# Substitutions in a nanobody against ribosome-binding factor A

The target was ribosome-binding factor A from Similichlamydia: MRRRKARLDSLLREVIGEVIRDRVADPRVSSFLTITEVDVSPDLRRARVGVSILGSQEEREVTLRTLQNMSKFVGTEAARLVTLRYFPSLQFFSDRRIEEAARLEELLRQANYTG

The starting nanobody, numbered sequentially along its chain, was: QVQLVETGGGLVQAGGSLRLSCVASGGSFRLYDMGWFRQAPGKERDFVAGIKWKNGKTYYQDSVKGRFTISRDNAKNTVYLQMNSLKPEDTAVYYCKATVLRPDRPGRGENVWGRGTLVTVSS

This is the structural model for those sequences.
């Protein structure tokens, strides 16, 4: 069960990423994003999709909102690339952990340098 | 009908430099953004650097910041990627991507990819 979920999460991450890179061309969606994780619910009906978006807070918010508004389109396109009987509905969220880790690292470097 | 043509790939020693170019042409279109992705063997195609056409703002993956510089020539619909201090892990096929708006498809852009250019960095 854990092995099956991990394979499904990984498969959907690759496929959703491909769809967003290749088939989403809305100018409000930044091309400069990464799908960082997918977490499919235990009942396989929903998936949370983590997105790391490069840009200002406004650019990130607009991208995320636009992706959510077109989540059915993304799901339909992704479903064509897999053999699932049905595709989970997608809920996008902003993953800022990469940015937070980089900022913390810089602050620690500055503290050591001044010390 | 819009096409992207990359040039500038090749073999280079570690620590060396290469400059990639990508020209967008074909029909009537407006650029929203252009950028570079790369794909190493056995890996997914990953973002490298990009530029927003409206305001010229640039964006870089963390692993290339300080080494790579993206720039553009608006008049020629061209982007450049100056790659300095190259490392073996930069070895990949580099793809140019553009998001364009065509006059006959309001409200939705079109993604266009180049064929890719191979960059090999030897030690």

Every structure and every effect on binding described here was predicted computationally, and none was measured.

## Candidate 1

The starting nanobody, the first parent, received lysine in place of Arg108 and glutamate in place of Gly109, both in its CDR3 loop. It had no reliable placement on the target, so the old contacts were unknown. The candidate was predicted to bind worse and was dropped. Its own placement was too uncertain to suggest why.

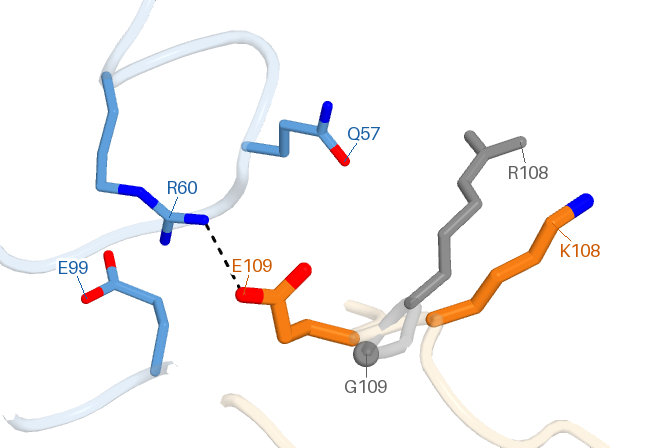
Substitutions at 108 and 109 near target Gln57, Arg60 and Glu99, with the parent overlaid on the candidate's pose (old side chains gray, new orange, target blue). Only one of the repeated predictions is pictured each time, with dashes for its possible hydrogen bonds; the text follows the consensus of the predictions, so the two can differ.

## Candidate 2

Serine went in place of Lys52 in CDR2, and aspartate in place of Asn111 in CDR3. Predicted binding was worse, and neither design docked clearly enough to explain it.

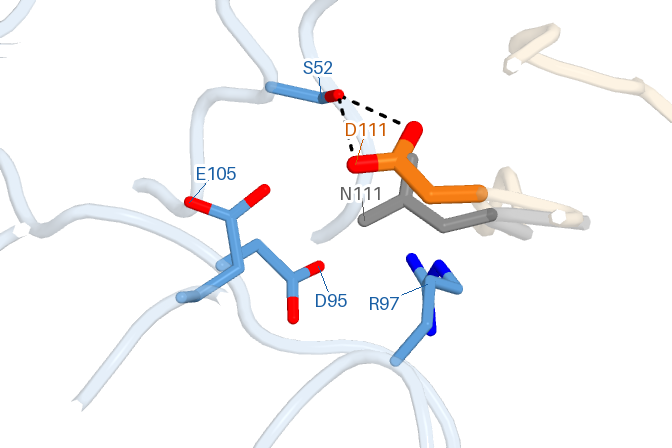
Aspartate in place of Asn111 near target Asp95 and Arg97, with the parent overlaid.

## Candidate 3

This candidate carried isoleucine in place of Gly50 in CDR2, and tyrosine in place of both Thr99 and Gly107 in CDR3. It too was predicted to bind worse, with no dependable contacts to interpret.

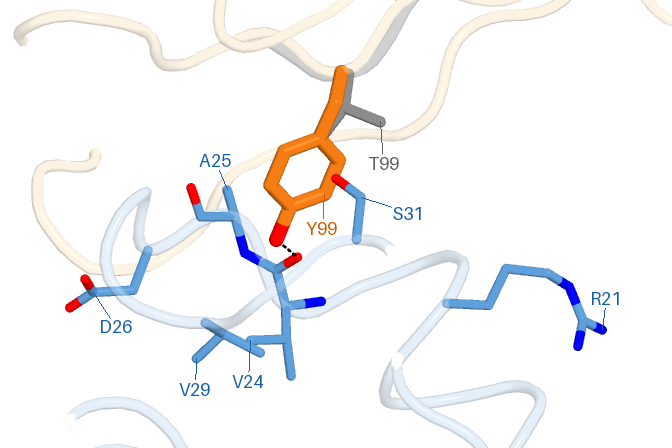
Tyrosine in place of Thr99 near target Val24, Ala25 and Asp26, with the parent overlaid.

## Candidate 4

Threonine went in place of Ser28 in CDR1, and leucine in place of Thr99. The candidate was predicted to bind far better and became the parent.

A defined pose emerged, with Leu99 resting against target Ala25 and Thr28 making no consistent contact. Leucine's nonpolar side chain plausibly suited alanine's methyl group, although neither substitution was tested alone.

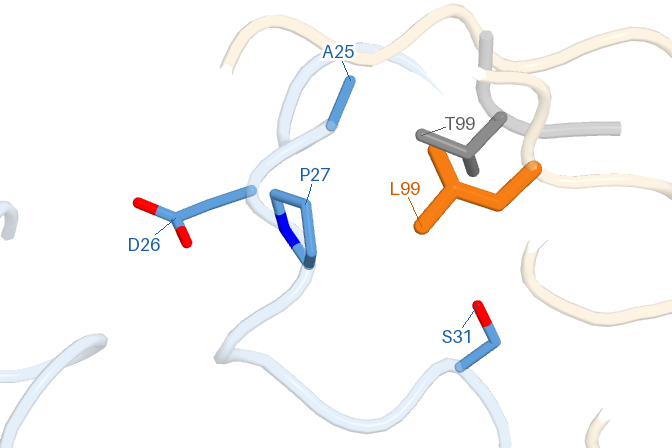
Leucine in place of Thr99 near target Ala25 and Pro27.

## Candidate 5

Serine in place of Thr28 and threonine in place of Leu99 reversed those substitutions, alongside asparagine in place of Asp33. That CDR1 aspartate had hydrogen-bonded to target Ser31 and lain against target Phe32. Predicted binding was far worse, and the pose became uncertain again. The reversal might have been enough, leaving asparagine's effect unknown.

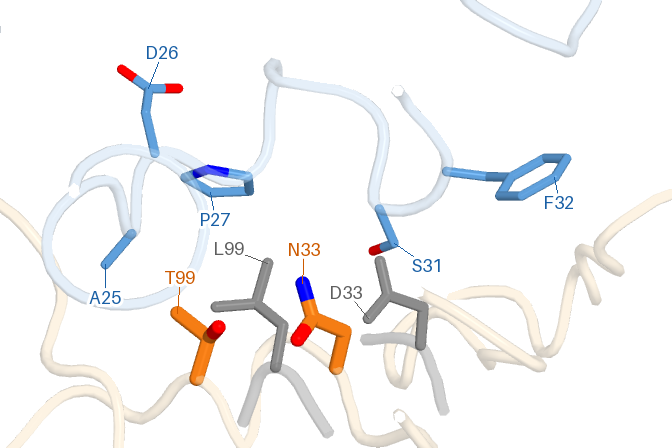
Substitutions at 33 and 99 near target Ala25, Ser31 and Phe32.

## Candidate 6

Serine went in place of both Asp33 and Asn55, and aspartate in place of Asn111. Asn55, in CDR2, had no regular partner, whereas Asn111 had hydrogen-bonded to the backbone of target Arg21, Asp22 and Val24 and touched Ala25.

The candidate was predicted to bind far worse and had no clear placement. Asparagine's amide can donate hydrogen bonds to backbone carbonyls, which aspartate's carboxylate cannot. That may have mattered, as may the loss of Asp33.

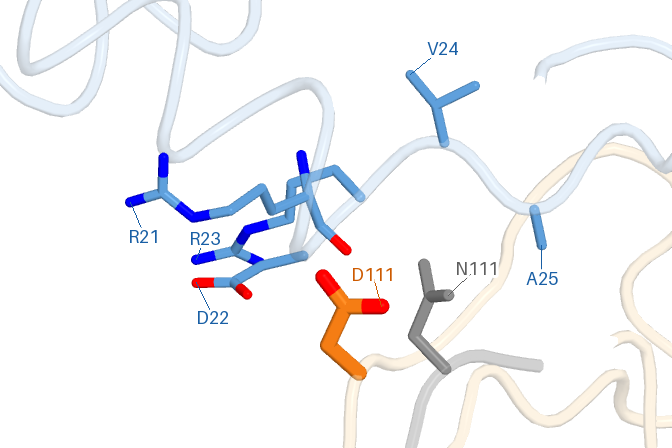
Aspartate in place of Asn111 beside target Arg21 through Ala25.

## Candidate 7

Aspartate in place of Asn111 now came with isoleucine in place of Tyr32, a CDR1 residue that had leaned on target Pro27 and hydrogen-bonded to its backbone. Modelled binding was far worse, with no trustworthy pose. Aromatic rings pack well against proline, and isoleucine offered neither ring nor hydroxyl, so either substitution could have contributed.

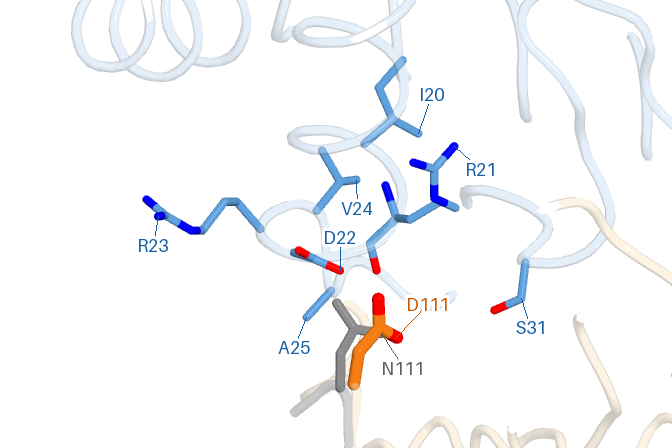
Aspartate in place of Asn111, overlaid on the parent's pose near target Arg21, Asp22 and Val24.

## Candidate 8

Methionine went in place of Ile51 in CDR2, and threonine in place of Lys97 at the base of CDR3. Ile51 had grazed target Phe32, and Lys97 had hydrogen-bonded to the backbone of target Arg21. The pair was predicted to bind far worse. Docking became uncertain, perhaps partly because threonine lacked lysine's reach.

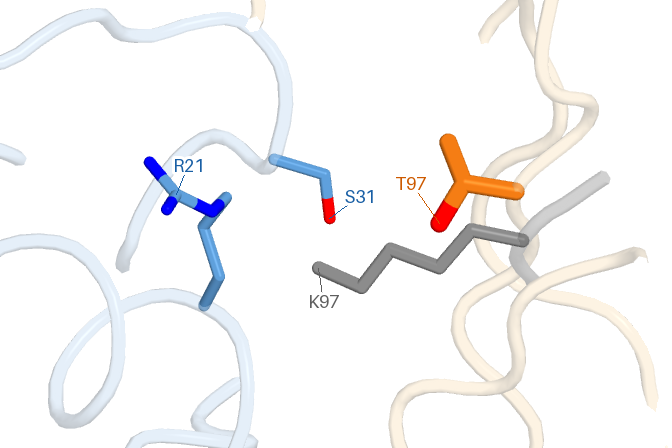
Threonine in place of Lys97 near target Arg21 and Ser31.

## Candidate 9

Tyrosine in place of Leu99 and histidine in place of Glu110 altered CDR3 around target Ala25, which Glu110 had only brushed. Predicted binding was far worse, and the placement was unresolved. An aromatic ring may have been too bulky for the space leucine filled.

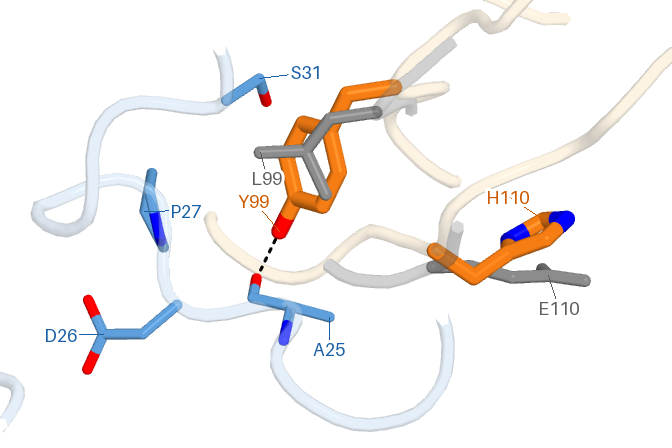
Substitutions at 99 and 110 near target Ala25, Asp26 and Pro27.

## Candidate 10

CDR3 received isoleucine in place of Val100, which had no persistent contact, and glutamate in place of Arg108, which had skimmed target Ala25. This candidate was predicted to bind better and became the parent. Neither new residue engaged the target consistently, so the contacts did not explain the gain.

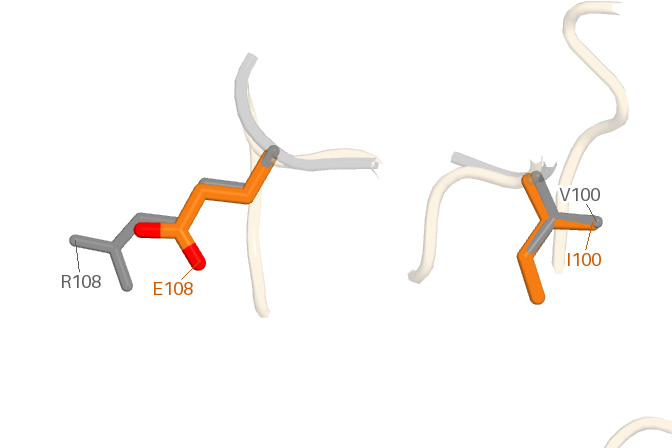
Isoleucine in place of Val100 and glutamate in place of Arg108, with no target residue near enough to draw.

## Candidate 11

Phenylalanine went in place of Tyr59 in CDR2, and threonine in place of Gly109. Tyr59 had covered target Phe32, Leu54 and Gly55 and hydrogen-bonded to target Glu59. Gly109 had shared a backbone-to-backbone hydrogen bond with target Ala25.

The result was predicted to bind worse. Phe59 kept the packing but lost the hydrogen bond. Thr109 still bonded to the backbone of target Ala25 and packed against Ala25 and Pro27. Binder Leu99 also reached Pro27, and framework Glu44 no longer sat near the like charge of target Glu14. Because these shifts looked harmless, the missing tyrosine hydroxyl was a plausible cause, though losing glycine's flexibility could also have mattered.

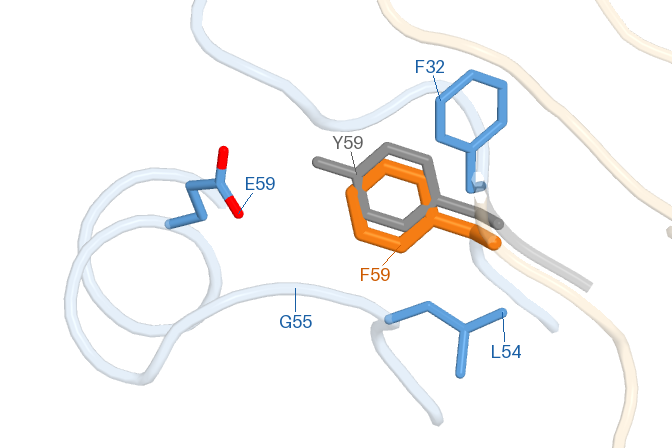
Phenylalanine in place of Tyr59 near target Phe32, Leu54, Gly55 and Glu59.

## Candidate 12

This candidate combined glutamine in place of Asp33, leucine in place of Glu110 and serine in place of Asn111. The old residues had contacted target Ser31, Phe32 and the stretch from Arg21 to Ala25. It was predicted to bind far worse and lacked a settled pose. Serine may have been too short to reproduce asparagine's bonds.

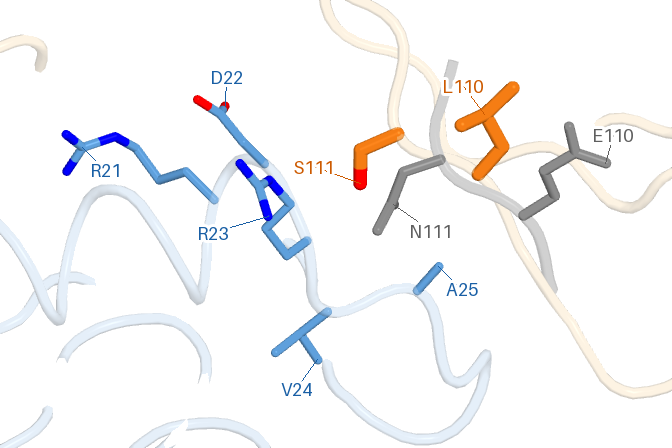
Substitutions at 110 and 111 beside target Arg21 through Ala25.

## Candidate 13

Histidine went in place of Tyr59, over target Phe32 and Leu54, and tryptophan in place of both Leu99 and Asn111, beside target Ala25. Computed binding was far worse, and no contacts could be trusted. Two large indole rings could well have crowded that target loop.

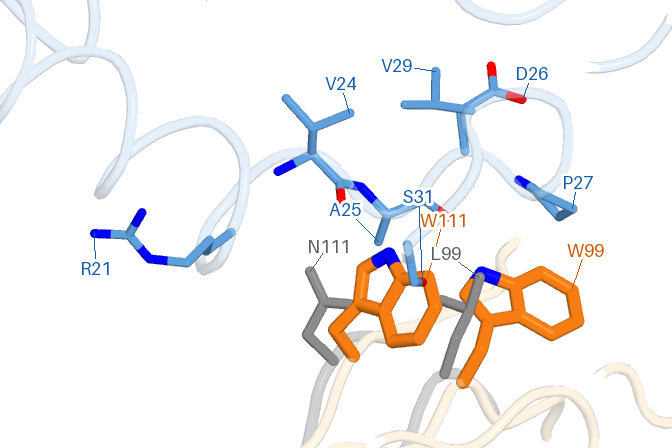
Tryptophans at 99 and 111, overlaid on the parent's pose near target Val24, Ala25 and Pro27.

## Candidate 14

Glycine in place of Asp33 and serine in place of Asn111 changed the hydrogen-bond partners of target Ser31 and of the target backbone around Asp22. The candidate was predicted to bind far worse. Its placement was unclear, possibly because both polar anchors were cut back together.

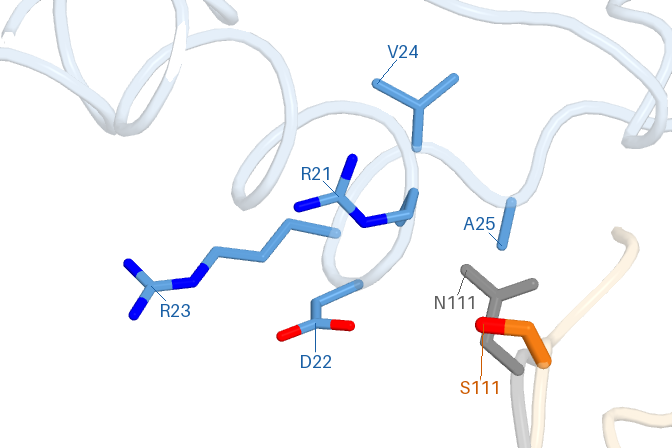
Serine in place of Asn111, overlaid on the parent's pose beside target Arg21 through Ala25.

## Candidate 15

Arginine went in place of both Asp33 and Met34 in CDR1. Each had touched target Phe32, Met34 only lightly. Predicted binding was far worse, without a reliable pose. The long, positive side chains may have disturbed the interface or the nanobody itself, since the residue at 34 usually points into the core.

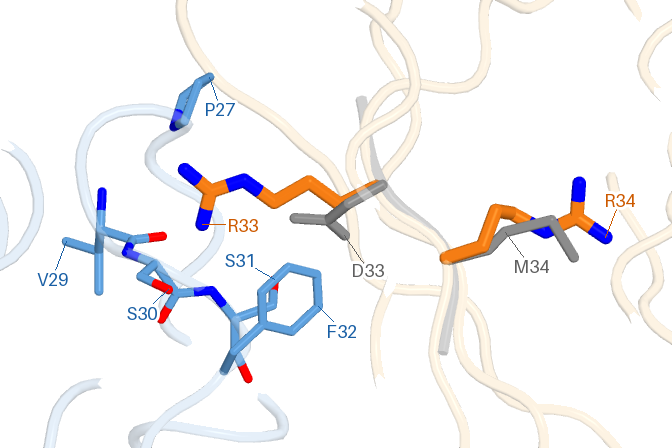
Arginines at 33 and 34, overlaid on the parent's pose near target Ser31 and Phe32.

## Candidate 16

Isoleucine went in place of Leu31 in CDR1, with glycine in place of Arg102 and arginine in place of Glu108 in CDR3. None of the old residues had held a lasting target contact. Predicted to bind better, this candidate became the parent.

The restored Arg108 brushed target Ala25, while Ile31 and Gly102 had no regular partners, leaving the gain unexplained. Opposite swaps at 108 had now each accompanied an improvement, so no charge preference could be inferred there.

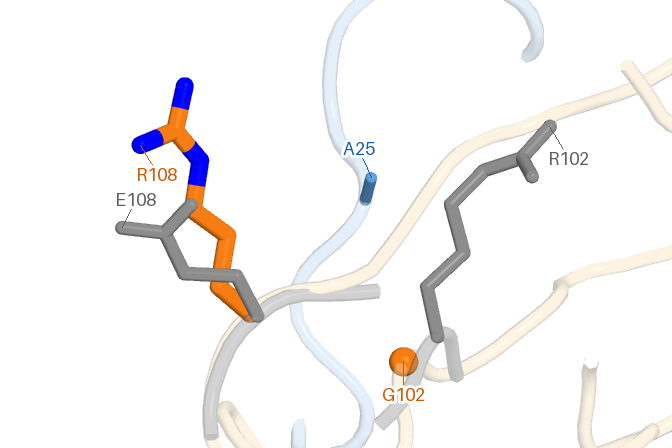
Arginine in place of Glu108 and glycine in place of Arg102, with target Ala25.

## Candidate 17

The substitutions were phenylalanine in place of Tyr32, glutamine in place of Tyr59 and aspartate in place of Gly107. The tyrosines had hydrogen-bonded to target Pro27 and Glu59 respectively, and Gly107 had grazed Pro27. The candidate was predicted to bind far worse.

Binder Phe32 still lay against target Pro27, and Gln59 against target Phe32 and Leu54, but both hydrogen bonds were gone, as was packing with target Gly55 and Glu59. Asp107 lightly touched target Pro27 and the like-charged Asp26. The loss was consistent with tyrosine's ring and hydroxyl both being useful, though no cause was isolated.

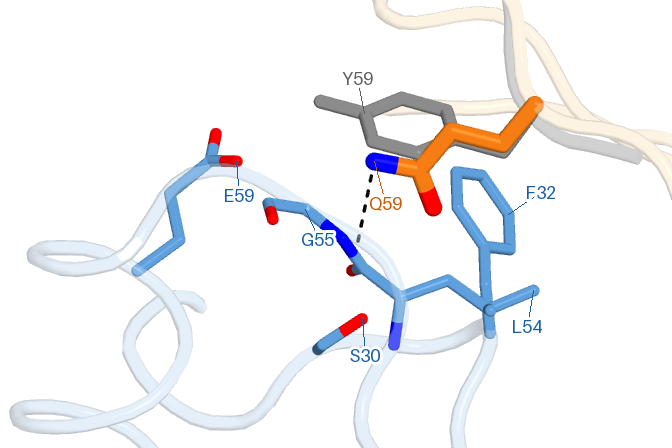
Glutamine in place of Tyr59 near target Phe32, Leu54, Gly55 and Glu59.

## Candidate 18

Lysine went in place of Gly109, the backbone partner of target Ala25, and isoleucine in place of Glu110, which had skimmed that alanine. Predicted binding was far worse.

Lys109 lay against target Pro27 without bonding to Ala25, and Ile110 made no stable contact. Binder Tyr32 also lost its hydrogen bond to Pro27, while binder Glu44 no longer neighboured target Glu14. These wider changes suggested a shifted interface, in which lost bonds outweighed any eased repulsion.

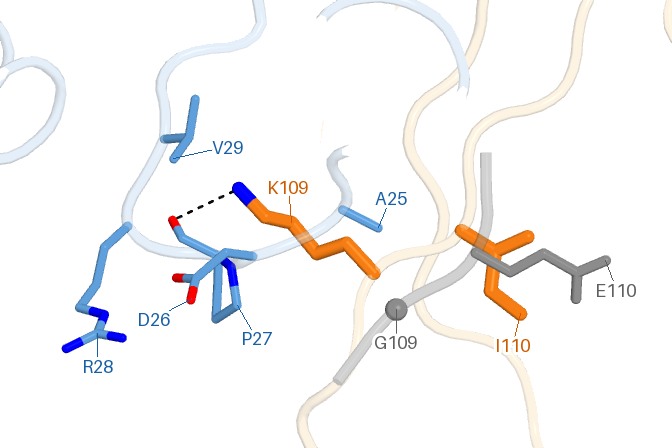
Substitutions at 109 and 110 beside target Ala25 through Val29.

## The best design and what the predictions favored

Candidate 16 was the best overall, predicted to bind far better than the start, with moderate confidence in its interface. It carried Thr28, Ile31, Leu99, Ile100 and Gly102.

Its sequence was: QVQLVETGGGLVQAGGSLRLSCVASGGTFRIYDMGWFRQAPGKERDFVAGIKWKNGKTYYQDSVKGRFTISRDNAKNTVYLQMNSLKPEDTAVYYCKALILGPDRPGRGENVWGRGTLVTVSS

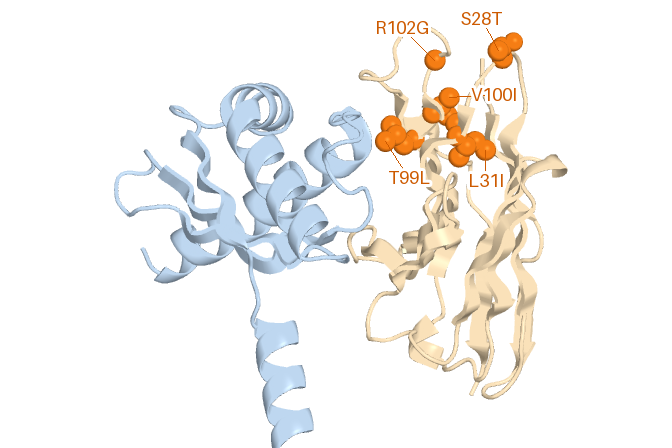
The final complex, with the target pale blue, the binder pale orange and side chains differing from the start as orange spheres.

Along target Arg21 to Pro27, the predictions favored hydrogen bonds to exposed backbone together with modest packing. The binder supplied an amide at Asn111, a ring and hydroxyl at Tyr32, a backbone bond at Gly109 and a medium-sized aliphatic side chain at Leu99.

Around target Phe32 and Leu54, they favored aromatic packing from binder Phe47 and Tyr59, edged by polar residues. Binder Asp33 bonded to target Ser31, and binder Lys52 lay against target Phe32. Target Glu59 took a hydrogen bond from Tyr59 and a salt bridge from binder Lys57. Further framework contacts, never varied, joined binder Phe37, Glu44 and Trp113 to target Arg21, Arg13 and Asp22 respectively.

Because substitutions always came in groups, preferences at single positions remained inferences. Within that limit, the predictions favored keeping Asp33, Lys97, Gly109 and Asn111, preserving the hydroxyls of Tyr32 and Tyr59, and avoiding threonine or bulky aromatics in place of Leu99.